Designing a minibinder against a bacterial folate-pathway pyrophosphokinase

The site on bacterial 2-amino-4-hydroxy-6-hydroxymethyldihydropteridine pyrophosphokinase posed a problem of mixed chemistry. A binder had to cover a helical surface where greasy side chains lay among serines and glutamates, beside a positively charged loop.

Target sequence: MGILAYIAVGSNLANPLNQVTTAFNEIGNMPKSKLIKKSSCYSSSPLGYKDQPDFVNAVVSIETELSPHELLLELQMIESSHKRERSFPNAPRTLDLDILLYGDLRIDEPKLTIPHPRMHERTFVIFPLQEINENISVPPFGDIAKIAKGLDPENTKRITL

Starting binder, 89 residues: RVRLRDLSPEAQEDVREFVREFQENPDVSRAQLFRGLMLLFRVNADDLRAELGALVDEEDIDDAVLEVDLSEFGDDGETFVYSWAEINR

Here is the predicted structure of the unmutated complex.
Amino acid sequence: MGILAYIAVGSNLANPLNQVTTAFNEIGNMPKSKLIKKSSCYSSSPLGYKDQPDFVNAVVSIETELSPHELLLELQMIESSHKRERSFPNAPRTLDLDILLYGDLRIDEPKLTIPHPRMHERTFVIFPLQEINENISVPPFGDIAKIAKGLDPENTKRITL
Amino acid sequence: RVRLRDLSPEAQEDVREFVREFQENPDVSRAQLFRGLMLLFRVNADDLRAELGALVDEEDIDDAVLEVDLSEFGDDGETFVYSWAEINR
Repeated sequence: MGILAYIAVGSNLANPLNQVTTAFNEIGNMPKSKLIKKSSCYSSSPLGYKDQPDFVNAVVSIETELSPHELLLELQMIESSHKRERSFPNAPRTLDLDILLYGDLRIDEPKLTIPHPRMHERTFVIFPLQEINENISVPPFGDIAKIAKGLDPENTKRITL
Repeated sequence: RVRLRDLSPEAQEDVREFVREFQENPDVSRAQLFRGLMLLFRVNADDLRAELGALVDEEDIDDAVLEVDLSEFGDDGETFVYSWAEINR
């Protein structure tokens, strides 16, 4: 009796494909949670940032009995376990996890906004999400097919393994 | 038996940083903190294996146990105990 939630997974550091695929297992092992689907991995270049490596992104769905805040905490622990680079203070994370959707709930709090407020602008979120649920709606922006049609696909490519 | 203080200063700081990040969150249970540290060790198992190899004989690593004494982070004092076999699973 869980709620269906969607998690964005991303990395552009320290072997990003491995970071993302390792995260699938860790997300599936969270308490009171079951991994339902995982998308392909997608590669994208950070526009305007020539010196940054390409990102690898995916989306997973889970069935969870964790509350949205408990889920956020578990995801933060996974992120923190993927240590920052040690070459300087405040180095960027090697793994980013975001809650995209949590059932039909809307939450608007300083540290937790669901649906994720910028997901509709991001090809690296929308394309993998569409892959695992082609009929999902993202309030208030509408059906995922409509959202995806408005995005430029040139910068985000599915990685075939 | 290996204690946190037996590891390199870098490894000790990684553990301390993880604990301090979540210890101040009133929503984090002791069980969640235990699981979070297990996750930290599993994600970084290759580094931990190298640390253990410097501390115990090769034939003893599979039976190695890492102790993390939480009294370093507060007065409630509890020791988390992690077996290498569970970490490397």

The starting binder used mainly two helices. Helix 1 laid Phe18 and Phe22 against the target's Met77 and Ser80, while helix 2 ran from the target's Glu74 to its Lys83. All structures and binding outcomes here were computed, not measured. Each mutant was compared with the template, the best design up to that point.

1. F22Y+R35Q was predicted to make the binder far less potent, and no reliable bound structure emerged. The binder's Phe22 had rested against target Leu73, Gln76, Met77 and Ser80, while its Arg35 had touched target Pro31 and formed a salt bridge with Glu74. Burying a hydroxyl or removing the charge could each have been costly, but the pair could not be separated. The starting design remained the template.

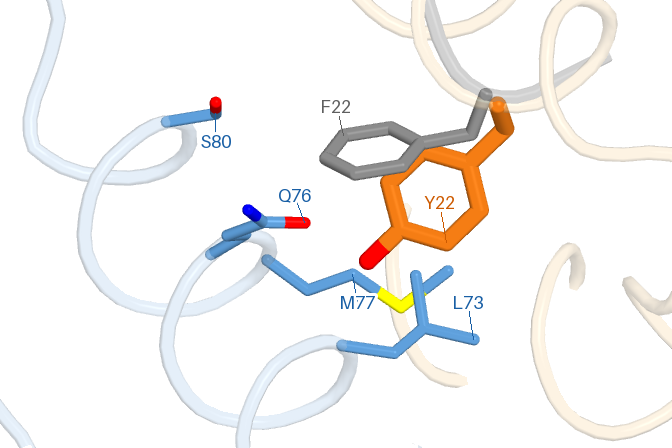
F22Y laid onto the earlier pose by target Leu73, Gln76, Met77 and Ser80, with the old side chain gray, the new one orange and target residues blue. In every panel, a dashed line is a polar contact in that particular model; the text counts only contacts that most of the models share.

2. With E10N, the modelled interface was about as good as the template's. Glutamate and asparagine at this helix 1 position both only grazed target Arg86, so the charge apparently contributed little. The substitution was not kept.

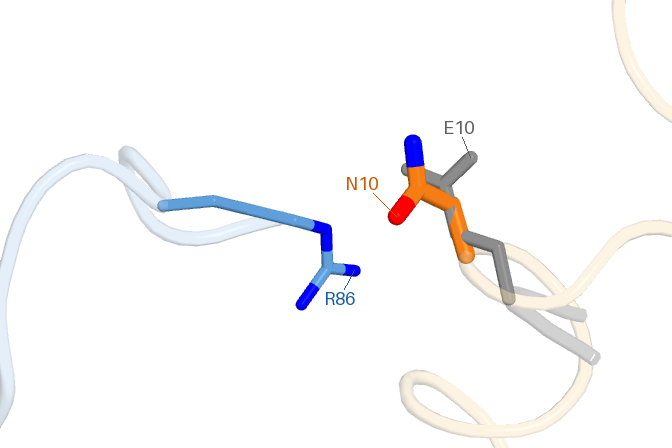
E10N beside target Arg86.

3. V43N was computed to stabilize binding. On helix 2, valine had simply leaned on target Ser81 and His82. Asparagine kept the His82 contact and added hydrogen bonds to target Glu26 and Ser81, suggesting that a small amide suited this polar corner better than a hydrocarbon. This mutant became the template.

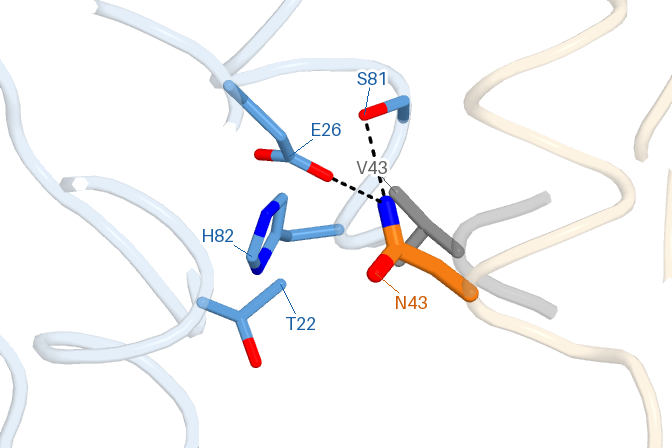
V43N among target Thr22, Glu26, Ser81 and His82.

4. F18L+L33I brought a loss in predicted affinity. The binder's Phe18 had covered target Ser80 and Ser81, whereas leucine met Met77 and Ser80. Binder position 33 hardly reached Met77 with either side chain. Binder Asn43 gained a bond to the target backbone, but Val28 and Gln32 slipped off Met77. Losing the broad ring may have loosened the packing, although L33I could have contributed. Neither was kept.

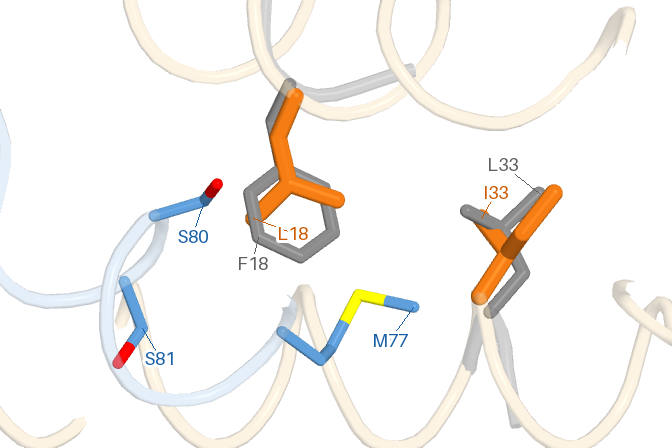
F18L+L33I near target Met77, Ser80 and Ser81.

5. L40F was expected to leave potency about unchanged. Both side chains on helix 2 lay against target Ser81 and Lys83. Binder Asn44 gained a hydrogen bond and Asp47 a salt bridge, while Asp14, Val28 and Leu39 each lost a packing contact. The ring seemed to redistribute contacts without net benefit, and leucine stayed.

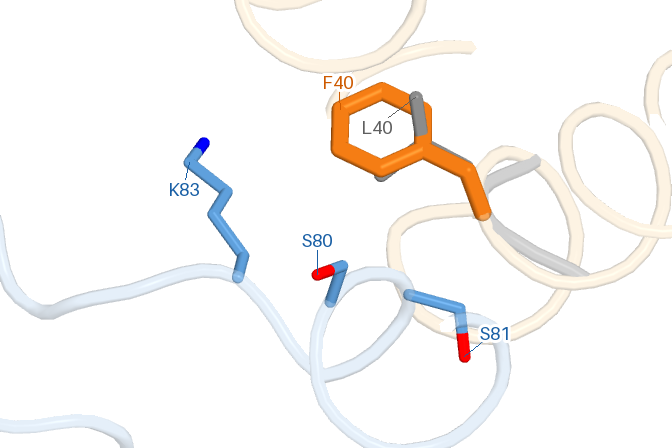
L40F by target Ser80, Ser81 and Lys83.

6. E10W+Q32F gave a modelled interface better than the template's. On helix 2, Gln32 had hydrogen-bonded to target Glu74 and touched Met77. Phenylalanine gave up that bond but spread across Leu73, Glu74 and Met77. Binder Trp10, like the glutamate before it, only skimmed target Arg86. Elsewhere, binder Asn43 gained a bond to the backbone of target Ser81, while Val28, Leu39 and Leu40 shed some packing. Covering the greasy patch was the likelier source of the gain, though it was not tested alone. Both substitutions entered the template.

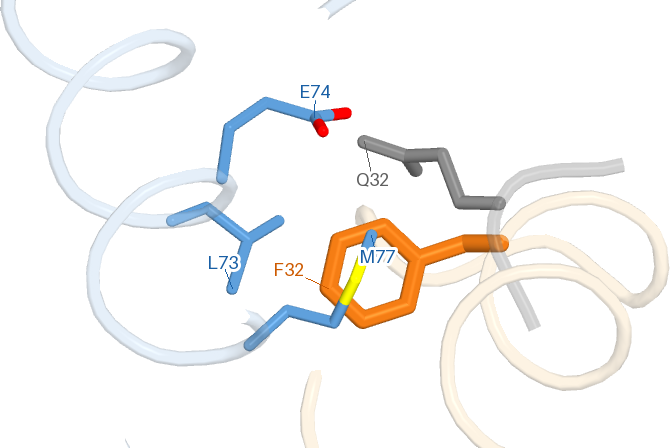
Q32F against target Leu73, Glu74 and Met77.

7. N44D was computed to be strongly destabilizing, leaving no dependable model of the complex. In the template, this helix 2 asparagine made only faint contact with target Ser81 and Arg86, too little to explain the result. In the starting design it had bonded to the Ser81 backbone, so perhaps a hydrogen-bond donor mattered here, which aspartate's side chain could not supply. Asn44 stayed.

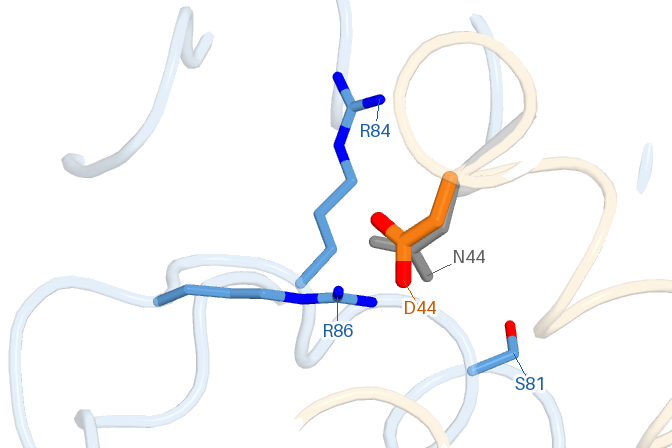
N44D laid onto the earlier pose near target Ser81, Arg84 and Arg86.

8. N43K+D47Y caused a large drop in predicted affinity. Binder Lys43 formed a salt bridge with target Glu26 and a hydrogen bond to His82, but lost asparagine's bonds to the side chain and backbone of Ser81. Further along helix 2, Tyr47 settled against target Arg86, which aspartate had scarcely reached. Binder Phe18 and Leu39 also gained packing, while Leu40 lost some. The new contacts looked attractive, but may not have repaid the lost Ser81 bonds or the added positive charge near a basic loop. The pair was dropped.

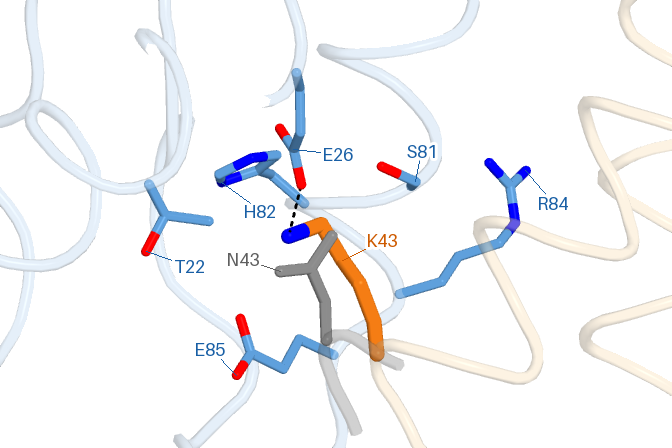
N43K with target Glu26, Ser81 and His82 among the surrounding residues.

9. A11Q+R35H was predicted to leave the binder much less potent. Binder position 11 had no lasting target contact before or after. Arg35 on helix 2 had lain across target Pro31 and Met77 and paired with Glu74, but the shorter, mostly neutral histidine merely brushed Met77. Binder Phe32 also lost its contact with Glu74. Together with mutant 1, this suggested that arginine's reach and charge mattered, though neither mutant isolated it. The template stood.

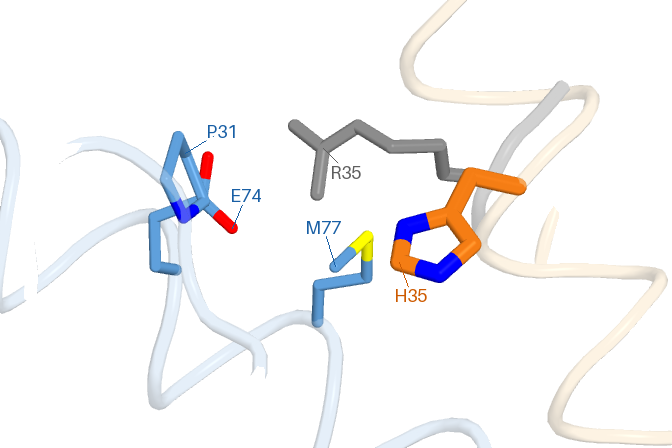
R35H near target Pro31, Glu74 and Met77.

10. For L39E+N44P, the predicted interface was far worse, with no credible docked arrangement. Binder Leu39 had sat lightly against target Glu26, Met77, Ile78 and Ser81, and Asn44 near Ser81 and Arg86. Glutamate might have repelled Glu26, while proline might have distorted helix 2 and offered no hydrogen-bond donor. Either could have sufficed, and neither was kept.

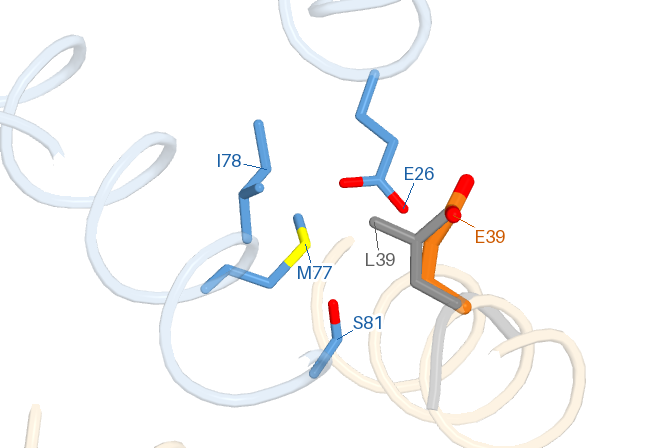
L39E laid onto the earlier pose by target Glu26, Met77, Ile78 and Ser81.

11. D14L+E78V came out as stabilizing in the modelled complex. On helix 1, Asp14 had formed a salt bridge with target Arg86. Leucine instead lay against Arg84, and binder Trp10 gained a hydrogen bond to that arginine's backbone. Position 78, in a binder loop, made no persistent target contact in either form. Arginine has a hydrocarbon stem, and packing there may have been worth more than an exposed ion pair, although an indirect effect of E78V remained possible. Both joined the template.

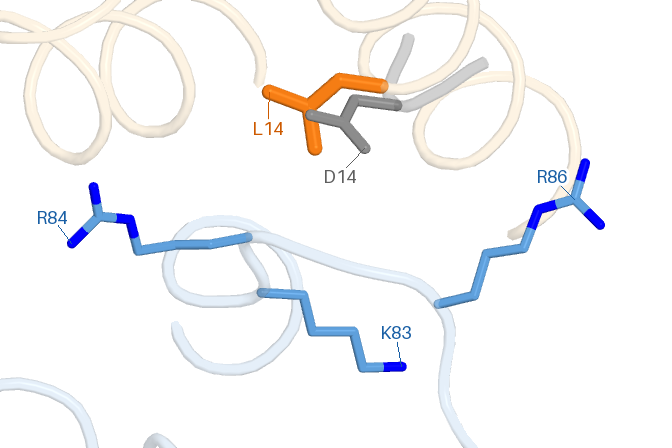
D14L beside target Lys83, Arg84 and Arg86.

12. E17A+L39V led to a steep loss of predicted affinity, and the binder could not be placed with confidence. Its Glu17 on helix 1 had only just reached target Arg86, whereas its Leu39 had pressed against Glu26. Valine is shorter and less comfortable in a helix, making it the more plausible cause, though not a proven one. The template was unchanged.

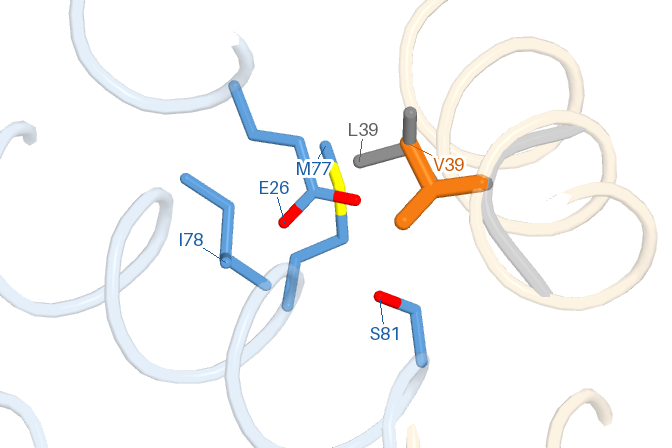
L39V laid onto the earlier pose by target Glu26, Met77, Ile78 and Ser81.

13. N25D was predicted to leave the binder about equally potent. This binder loop position had only marginal contact with target Leu73 as either residue. The same amide-to-acid exchange that was so costly at position 44 was tolerated here, presumably because it lay at the rim. It was not adopted.

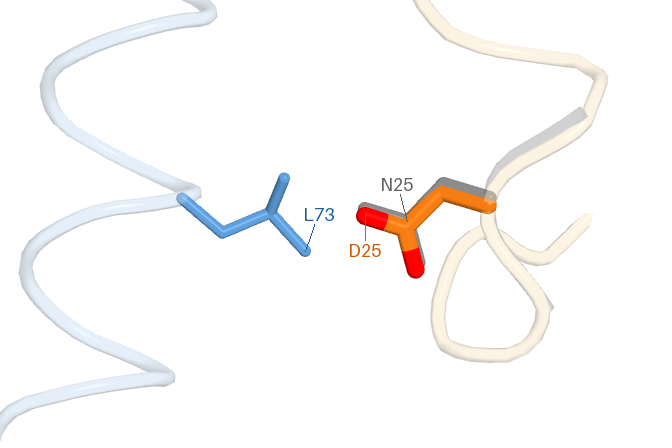
N25D near target Leu73.

14. With E13H, the computed interface roughly matched the template's. Glu13 on helix 1 had grazed target Arg86, and histidine made no sustained contact. As at binder position 10, an acid merely near that arginine seemed to add little. The template was retained.

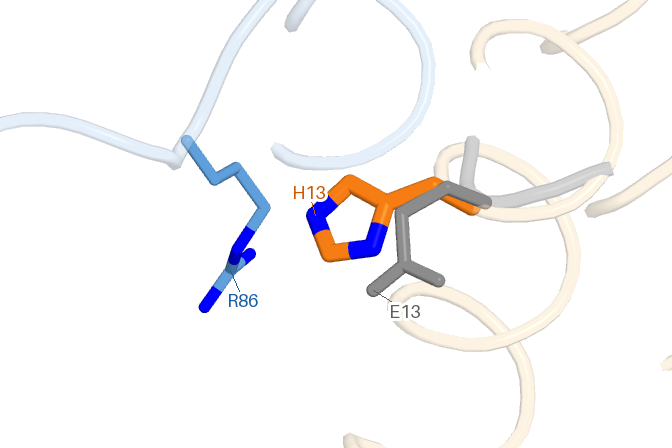
E13H near target Arg86.

15. G36S+L39M was predicted to destabilize binding severely, yielding no trustworthy complex. Gly36 on helix 2 had faced target Met77 and Ser81 with minimal contact, so even serine might have crowded them. Methionine preserved the greasiness of binder Leu39 but changed the shape presented to target Glu26. Their effects could not be told apart, and both were discarded.

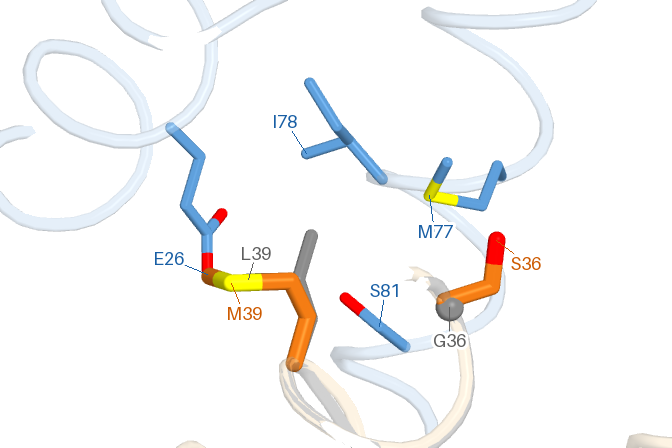
G36S+L39M laid onto the earlier pose by target Glu26, Met77, Ile78 and Ser81.

16. F18A+L39R produced a large fall in predicted affinity, again without a convincing bound model. Alanine removed the binder ring that had covered target Met77, Ser80 and Ser81. Arginine at binder position 39 could in principle have paired with target Glu26, which leucine had touched, but it also brought bulk and charge close to Met77 and Ile78. Either change might have been responsible, and the template stood.

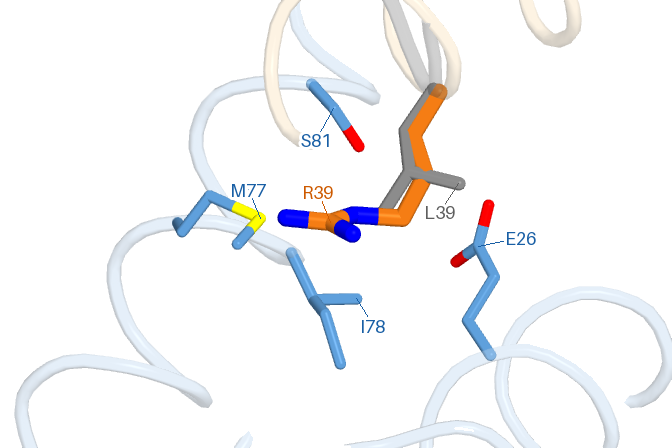
L39R laid onto the earlier pose by target Glu26, Met77, Ile78 and Ser81.

17. F18M+F32I was expected to make the binder less potent. Binder Met18 still reached target Met77, Ser80 and Ser81, but Ile32 held only Met77, giving up Leu73 and Glu74. Binder Arg35 also left Met77, while Leu39 picked up target Ile78. Reduced coverage at position 32 offered the clearest explanation, though methionine may also have fitted less snugly than a ring. Neither was kept.

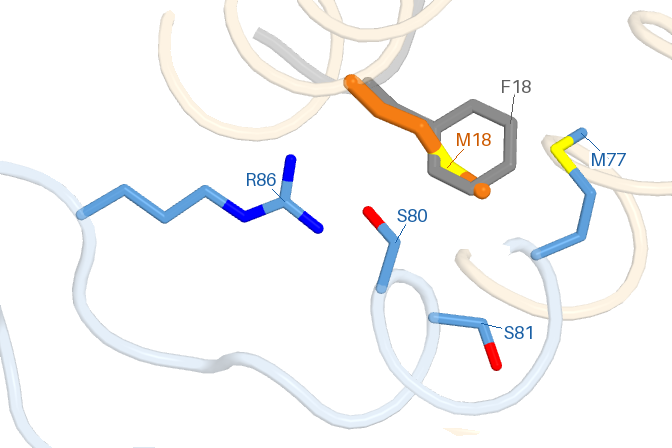
F18M against target Met77, Ser80 and Ser81, with Arg86 nearby.

The best design was mutant 11, carrying E10W+D14L+Q32F+V43N+E78V. Its interface was modelled with confidence, and its predicted binding was far better than the starting design's.

Final binder: RVRLRDLSPWAQELVREFVREFQENPDVSRAFLFRGLMLLFRNNADDLRAELGALVDEEDIDDAVLEVDLSEFGDDGVTFVYSWAEINR

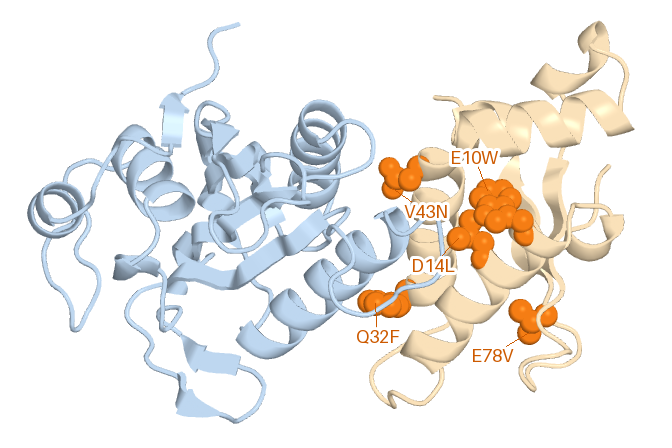
The final complex, with the target pale blue, the binder pale orange and side chains that differ from the start as orange spheres.

For this target, the predictions favored aromatic cover over the helix bearing Leu73, Met77 and Ser80, supplied by binder Phe18, Phe22 and Phe32. Polar partners flanked that cover: binder Arg35 paired with target Glu74, and Glu21 with Ser80 and Lys83. The clearest single lesson was a small amide at binder position 43, bridging target Glu26 and Ser81. At the basic loop, the favored design engaged target Arg84 through Leu14 packing, a Trp10 hydrogen bond and an Asp47 salt bridge. Binder position 40 accepted leucine or phenylalanine, and positions 13 and 25 tolerated the polar changes tried.

The predictions argued most directly against aspartate in place of binder Asn44. They also disfavored shrinking the rings at 18 and 32, adding a hydroxyl at 22, lysine at 43, and replacing Arg35, Gly36 or Leu39, although each of those warnings rested on paired substitutions.